# Reading a nanobody interface on a BioG family esterase

The target is a pimeloyl-ACP methyl esterase BioG family protein from an unclassified Fusobacterium, possibly one domain of it. All structures and binding verdicts here come from computation, not measurement.

Target sequence: MGWSFGCWYLTKYLIDNSIKTDKAIAINGHSKTIGKYGIAPKMFNLTLDTLTYENLLKFYENMGIDREIFIPKRDFNSIKDELEIFGKNYKEMGNIFNFAFVGENDRIIPGKKQIRYWKENDISPYILQCEHYPFIQKDMFNTIIKRVQNELSK

Starting nanobody: QVQLQESGGGLVQAGGSLRLSCAASGTTGIIPPAGWYRQAPGKERELVASITRGGSTYYADSVKGRFTISRDNAKNTVYLQMNSLKPEDTAVYYCAVLELHGRLHGILELYWGQGTQVTVSS

This is the structural model for those sequences.
Amino acid sequence: MGWSFGCWYLTKYLIDNSIKTDKAIAINGHSKTIGKYGIAPKMFNLTLDTLTYENLLKFYENMGIDREIFIPKRDFNSIKDELEIFGKNYKEMGNIFNFAFVGENDRIIPGKKQIRYWKENDISPYILQCEHYPFIQKDMFNTIIKRVQNELSK
Amino acid sequence: QVQLQESGGGLVQAGGSLRLSCAASGTTGIIPPAGWYRQAPGKERELVASITRGGSTYYADSVKGRFTISRDNAKNTVYLQMNSLKPEDTAVYYCAVLELHGRLHGILELYWGQGTQVTVSS
């Protein structure tokens, strides 16, 4: 399964290796995460250019990947480098996902823009009552696992 | 590769207690969301309890007030305390986690333990 920008990386992997599947699952992400269907390019670049260890920790805290699951300050440059590499290599790609979950309250990759993406690709996404990281909510664990197991068993 | 090992199952009389443990290894230092599932003979696997990264808990109605899920981050272990056990609680109990890995933590994988048998005699 892909989550967030990982959906873009999964898309790139499947395309680059000519892999066909009927079981690709997207959670709060897709193949066009920067632009019309996602984060505005200027907002992405501004976020990257102003990124500090402190605002990265706040970002993760707001997603429920909090300080208890410690992100060491020494890893900050590696995470920033990964974001820079993503921005440099980013291109829009066609959809390869078969199933999608969209957090309707996602403020990182806006839920409305995600729904527009899926509608234009003829996919009816499963709408979650969550933000960008679903698993800060107690009921999302089972909701996602149950649907994923149903799709993988087909 | 994440590996999960359940322990603490066994035979117990109705009204008794057991504590299940799920030791995780191979995690990336981010403690994943975890859950306990159970599967009785001839039935589908069902969620019993789950715990978020932030410590919020969920319980199936059939176990509310009797079961408690918890975690020890230092030991990378998830627990299920089962009190006031009933014959209907007889099942194989499975630990599950959702782990983030890959670039920008963008790959989500579901891992299962091998299961531990709980048998509640009347």

Numbering is sequential along each chain, not by an antibody scheme.

The starting binder lays Pro33, Tyr37, Leu98 and Leu110 across a hydrophobic patch formed by the target's Phe135, Phe141 and Ile145. Its CDR2 touches target Lys138 and Ile69. In CDR3, Gly106 and Leu108 make backbone hydrogen bonds with the target's first strand, while Leu104 reaches in among its helices.

Each design mutates the best binder so far, called the parent, and is compared with it.

## Design 1

What would you expect from Ala34→Tyr/His105→Tyr?

Prediction: Expect stronger binding. In CDR3, His105 only grazes target Trp3, whereas Tyr105 packs against target Ser4, Phe5 and Tyr9. Position 34 in CDR1 stays peripheral. The added aromatic packing plausibly helps, but the binder also shifts, and neither mutation is tested alone. This design becomes the parent.

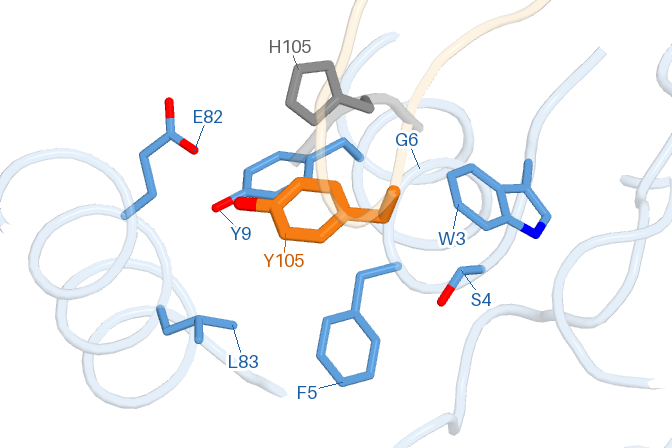
His105→Tyr near target Ser4, Phe5 and Tyr9, with the old side chain gray, the new one orange and target residues blue. Only one of the repeated predictions is pictured each time, with dashes for its possible hydrogen bonds; the text follows the consensus of the predictions, so the two can differ.

## Design 2

Is the Leu104→Trp/Leu108→Thr variant expected to keep, gain or lose binding?

Prediction: It is likely to lose a great deal. Leu104 nestles against target Tyr60, Ile79 and Leu83, and Leu108 against target Met1 and Phe135. The variant has no reliable modelled placement. Tryptophan may be too bulky, or threonine too small and polar.

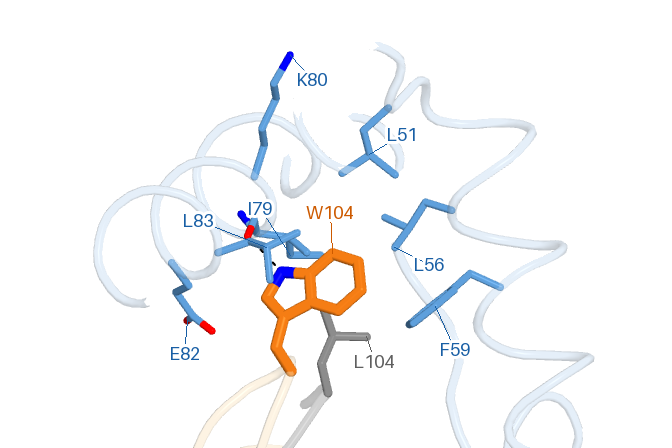
Leu104→Trp near target Leu56, Phe59, Ile79 and Leu83.

## Design 3

What does Pro33→Val/Arg103→Phe do to binding?

Prediction: It weakens the modelled binding. Val33 keeps proline's partners, target Phe135 and Phe141. Phe103 adds packing on target Ile69 but forfeits arginine's salt bridges to target Asp75 and Glu82 and its hydrogen bond to target Ser78. Those acids seem to suit a positive charge, though Val33 may share the blame.

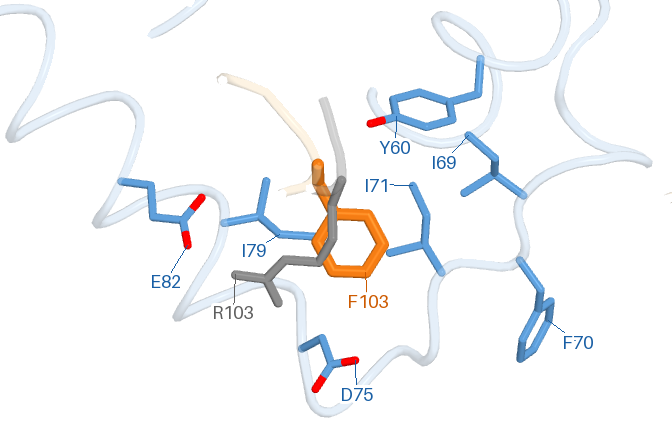
Arg103→Phe near target Asp75, Ile79 and Glu82.

## Design 4

Does the Arg53→Pro variant gain or lose affinity relative to the parent?

Prediction: It gains predicted affinity. Arg53 in CDR2 hydrogen-bonds to target Glu68, while proline merely brushes target Gly64, Ile65, Tyr133 and Phe135. Binder Thr52 regains its contact with target Lys138. Since proline touches so little, the benefit may come from shaping the loop. This design becomes the parent.

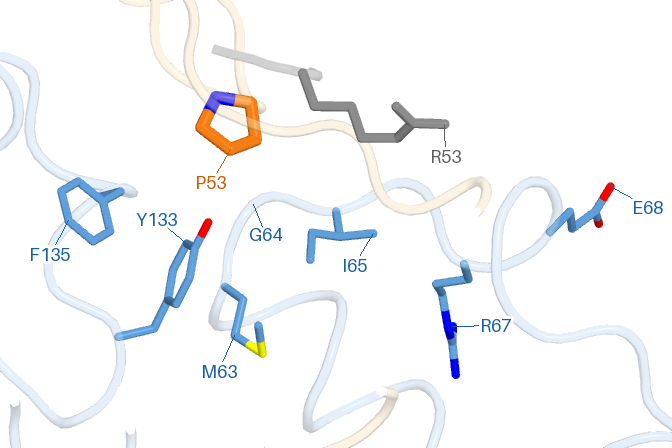
Arg53→Pro near target Ile65, Glu68 and Phe135.

## Design 5

What's the likely effect of Pro53→Trp?

Prediction: Likely a large loss in binding. Tryptophan turns proline's glancing touch into packing against target Ile65 and Asp66, but binder Thr52 leaves target Lys138. Loop shape may matter more here than added surface.

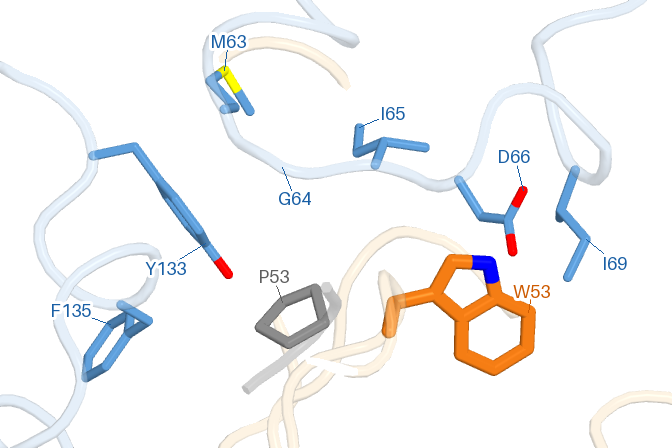
Pro53→Trp near target Ile65 and Asp66.

## Design 6

What would you expect from Pro53→Ile?

Prediction: Expect much weaker binding. Isoleucine packs on target Ile65, which proline only skims, and binder Tyr58 loses its packing on target Asn142. Arginine, tryptophan and isoleucine all trail proline, suggesting that its compact, backbone-restraining ring is what counts.

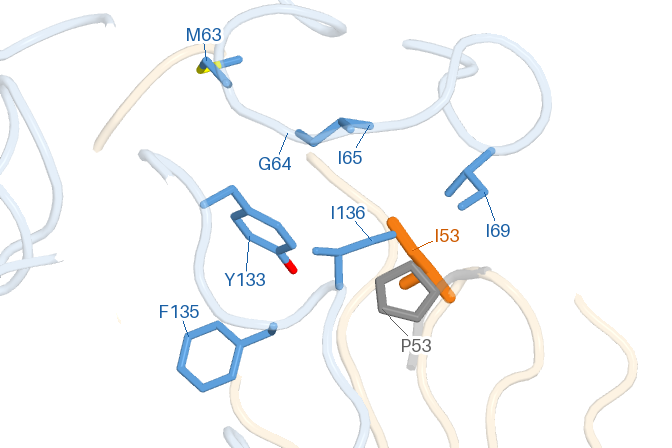
Pro53→Ile near target Ile65, Tyr133 and Phe135.

## Design 7

Should the Gly35→Tyr variant keep, gain or lose binding?

Prediction: It is likely to lose heavily. Gly35 in CDR1 hardly meets target Phe141. Tyrosine packs on it and hydrogen-bonds to target Asp139, but binder Pro33, Tyr37 and Leu47 all lose their hold on that phenylalanine. Glycine apparently leaves the room the target's ring needs.

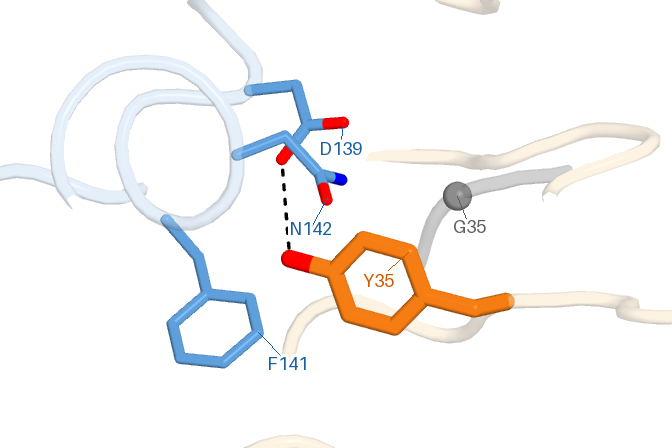
Gly35→Tyr near target Asp139 and Phe141.

## Design 8

What does Gly29→Asp/Tyr105→Pro do to binding?

Prediction: It weakens the computed binding. Where Gly29 in CDR1 makes little contact, aspartate gains backbone hydrogen bonds and a salt bridge to target Arg74. Pro105 keeps target Tyr9 and bonds to the backbone of target Gly6, but gives up packing on target Ser4 and Phe5. Binder Arg103 also loses hydrogen bonds. The CDR3 losses may outweigh the CDR1 gains.

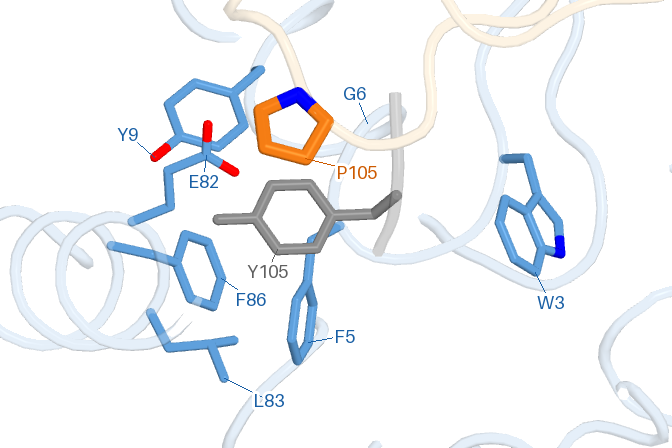
Tyr105→Pro near target Phe5, Gly6 and Tyr9.

## Design 9

Does the Ile30→Val/Thr52→Arg variant gain or lose affinity?

Prediction: It loses predicted affinity. Position 30 in CDR1 moves from target Phe70 to Ile65. Arg52 adds a hydrogen bond to the backbone of target Ile136 but drops threonine's contact with target Lys138. A positive charge may be unwelcome beside that lysine, although either mutation could be responsible.

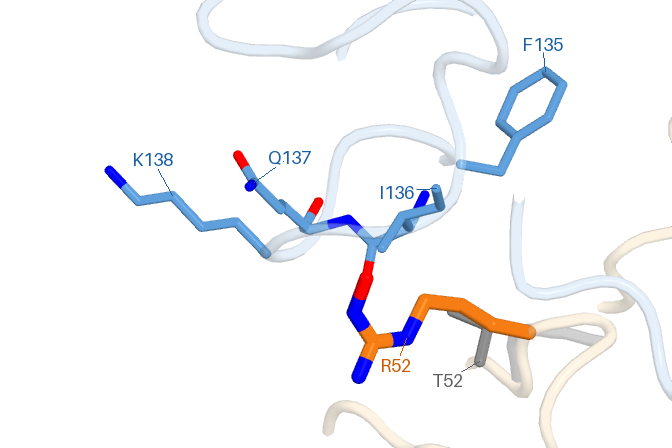
Thr52→Arg near target Ile136 and Lys138.

## Design 10

What's the likely effect of Ile30→Arg/Gly106→Phe?

Prediction: Likely a steep drop in binding. Arg30 scarcely reaches target Phe70, where isoleucine packs. Phe106 retains glycine's backbone bond to target Trp3 and adds packing on target Trp3, Ser4 and Phe5. However, the binder shifts and its Arg103 loses hydrogen bonds, so the new ring may be crowding CDR3.

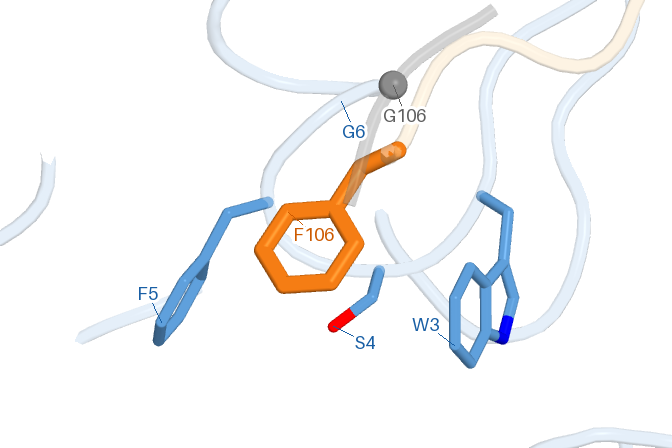
Gly106→Phe near target Trp3, Ser4 and Phe5.

## Design 11

What would you expect from Tyr58→Asp/Leu108→Ile?

Prediction: Expect stronger binding. Position 58 in CDR2 trades its hydrogen bond and packing with target Asn142 for contact with target Lys138, whose charge may suit aspartate. Ile108 keeps leucine's contacts with target Met1 and Trp3 and adds target Phe135. Binder Tyr37 regains target Asn142 and Ile145. Both mutations may contribute, and this design becomes the parent.

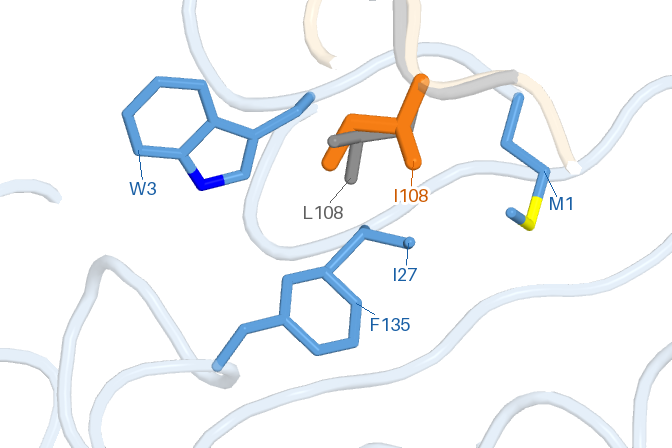
Leu108→Ile near target Met1, Trp3 and Phe135.

## Design 12

Will the Ile30→Glu/Leu98→Ile variant keep, gain or lose binding?

Prediction: It is likely to lose binding. Glu30 still meets target Phe70, and Ile98 in CDR3 still meets target Phe135, Phe141 and Ile145. These unchanged partners explain little, though glutamate is a poorer chemical match for an aromatic ring, and binder Tyr105 loses a hydrogen bond to the backbone of target Glu82.

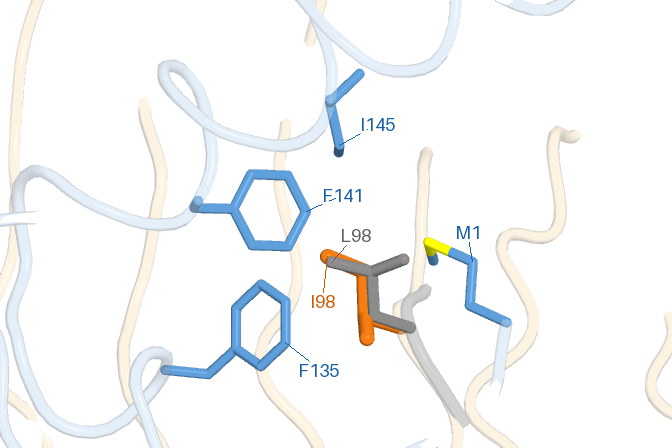
Leu98→Ile near target Phe135, Phe141 and Ile145.

## Design 13

What does Pro33→Gln do to binding?

Prediction: It greatly weakens the modelled binding. Proline rests on target Phe135 and Phe141. Glutamine keeps the latter but swaps packing on the former for a hydrogen bond to its backbone. Binder Thr52 and Pro53 lose their packing too, suggesting that Pro33 helps seat the neighboring loop.

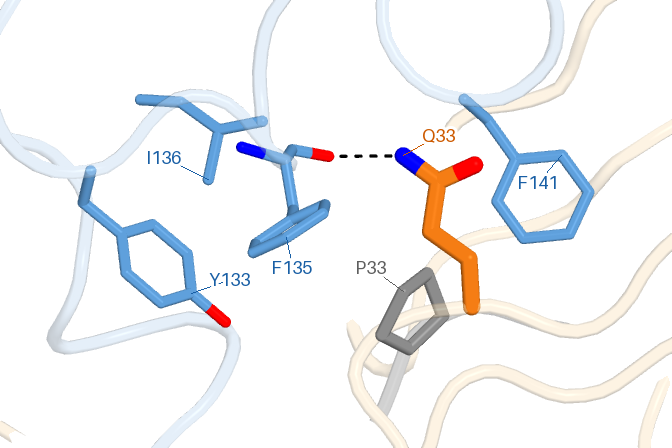
Pro33→Gln near target Phe135 and Phe141.

## Design 14

Does the Pro33→Asp variant gain or lose affinity?

Prediction: Its predicted affinity falls sharply. Aspartate touches both of proline's phenylalanine partners and hydrogen-bonds to target Tyr133, but it puts a charge on a hydrophobic surface, which is probably costly. Binder Thr52 leaves target Lys138, and binder Asp58 ends up near the like-charged target Asp139.

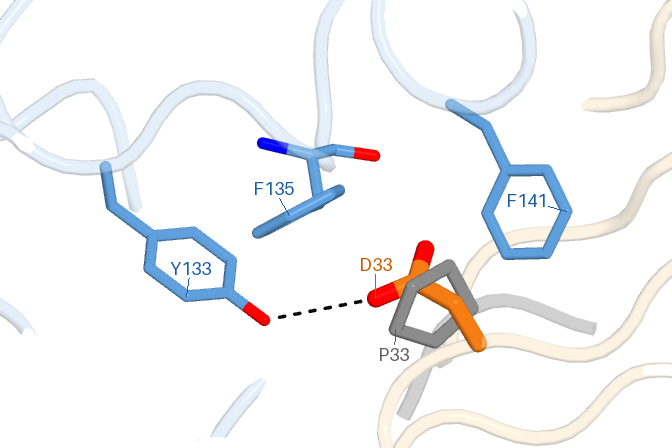
Pro33→Asp near target Tyr133, Phe135 and Phe141.

## Design 15

What's the likely effect of Val97→Glu/Gly106→Glu?

Prediction: Likely a major loss in binding. Val97 in CDR3 lightly touches target Phe141, and Glu97 finds no stable partner. Glu106 keeps the backbone bond to target Trp3 but pushes a charge against target Phe5, Gly6 and Tyr9. Position 106 may have little room for a side chain, though both its replacements come with a second mutation.

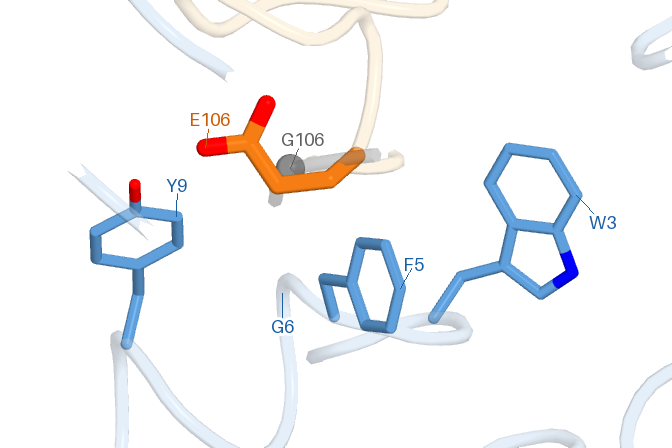
Gly106→Glu near target Trp3, Phe5, Gly6 and Tyr9.

## Design 16

What would you expect from Pro33→Leu?

Prediction: Expect far weaker binding. Leucine packs on the same two target phenylalanines as proline, yet binder Ile30 leaves target Phe70, and binder Thr52 leaves target Ile136 and Lys138. Hydrophobicity alone seems insufficient, and proline's shape and rigidity would explain why every design replacing it falls behind.

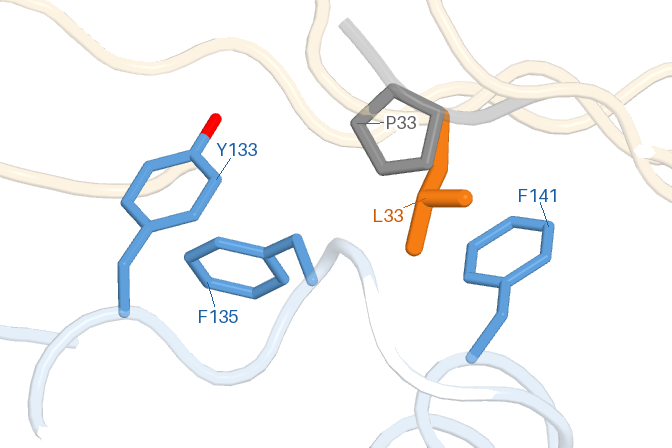
Pro33→Leu near target Phe135 and Phe141.

## Design 17

Is the Leu98→Gln/Leu100→Arg variant expected to keep, gain or lose binding?

Prediction: It is likely to lose severely. In CDR3, Leu98 covers target Phe135, Phe141 and Ile145, and Leu100 lies against target Trp3. With both replaced, modelling finds no dependable arrangement of the complex. Polar groups probably suit these oily surfaces poorly, though the two effects cannot be separated.

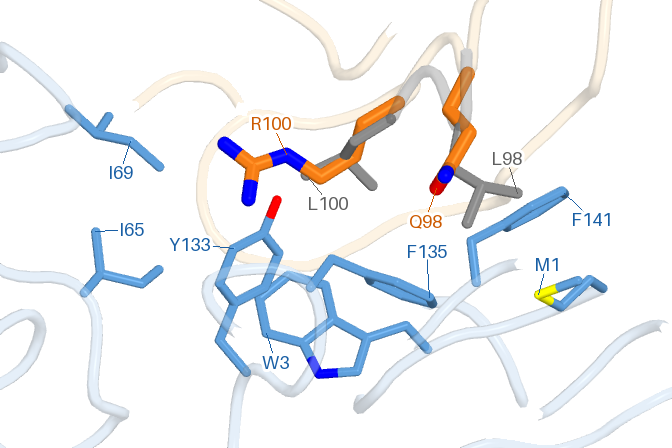
Leu98→Gln/Leu100→Arg near target Trp3, Phe135 and Phe141.

## The best design

Design 11 is the best overall, carrying Ala34→Tyr/Arg53→Pro/Tyr58→Asp/His105→Tyr/Leu108→Ile. Its predicted binding is far better than the starting nanobody's, and its interface is modelled with confidence.

Final sequence: QVQLQESGGGLVQAGGSLRLSCAASGTTGIIPPYGWYRQAPGKERELVASITPGGSTDYADSVKGRFTISRDNAKNTVYLQMNSLKPEDTAVYYCAVLELHGRLYGIIELYWGQGTQVTVSS

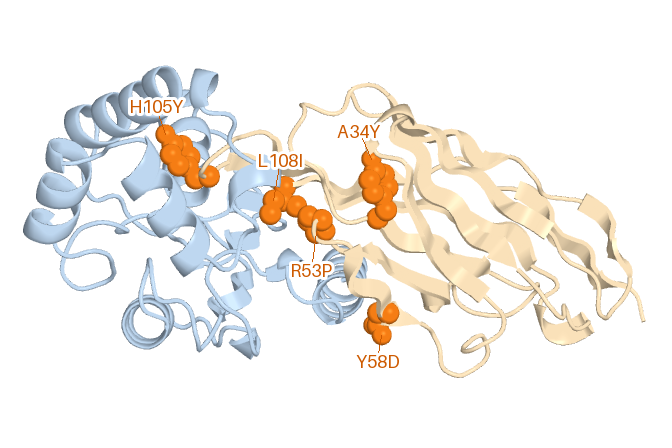
The final complex, with the target pale blue, the binder pale orange and side chains that differ from the start as orange spheres.

## What this target wants

The predictions favor close hydrophobic cover of target Phe135, Phe141 and Ile145 by binder Pro33, Tyr37, Leu98 and Leu110, with Gly35 leaving space. They favor proline at binder position 53, and Thr52 and Asp58 beside target Lys138.

In CDR3, they favor Leu100 on target Trp3, a positive Arg103 by target Glu82, a medium-sized aliphatic Leu104 among the helices and an aromatic Tyr105 against target Phe5 and Tyr9. Gly106 and a hydrophobic Ile108 pair with the target's first strand.

The firmest preferences, isolated by single mutations, are binder Pro33, Gly35 and Pro53. The others rest on paired mutations or modelled contacts. The predictions discourage replacing those prolines, adding bulk at binder positions 35, 104 or 106, and putting polar groups on the hydrophobic patches. New contacts seem to offer little when they displace a well-seated neighbor.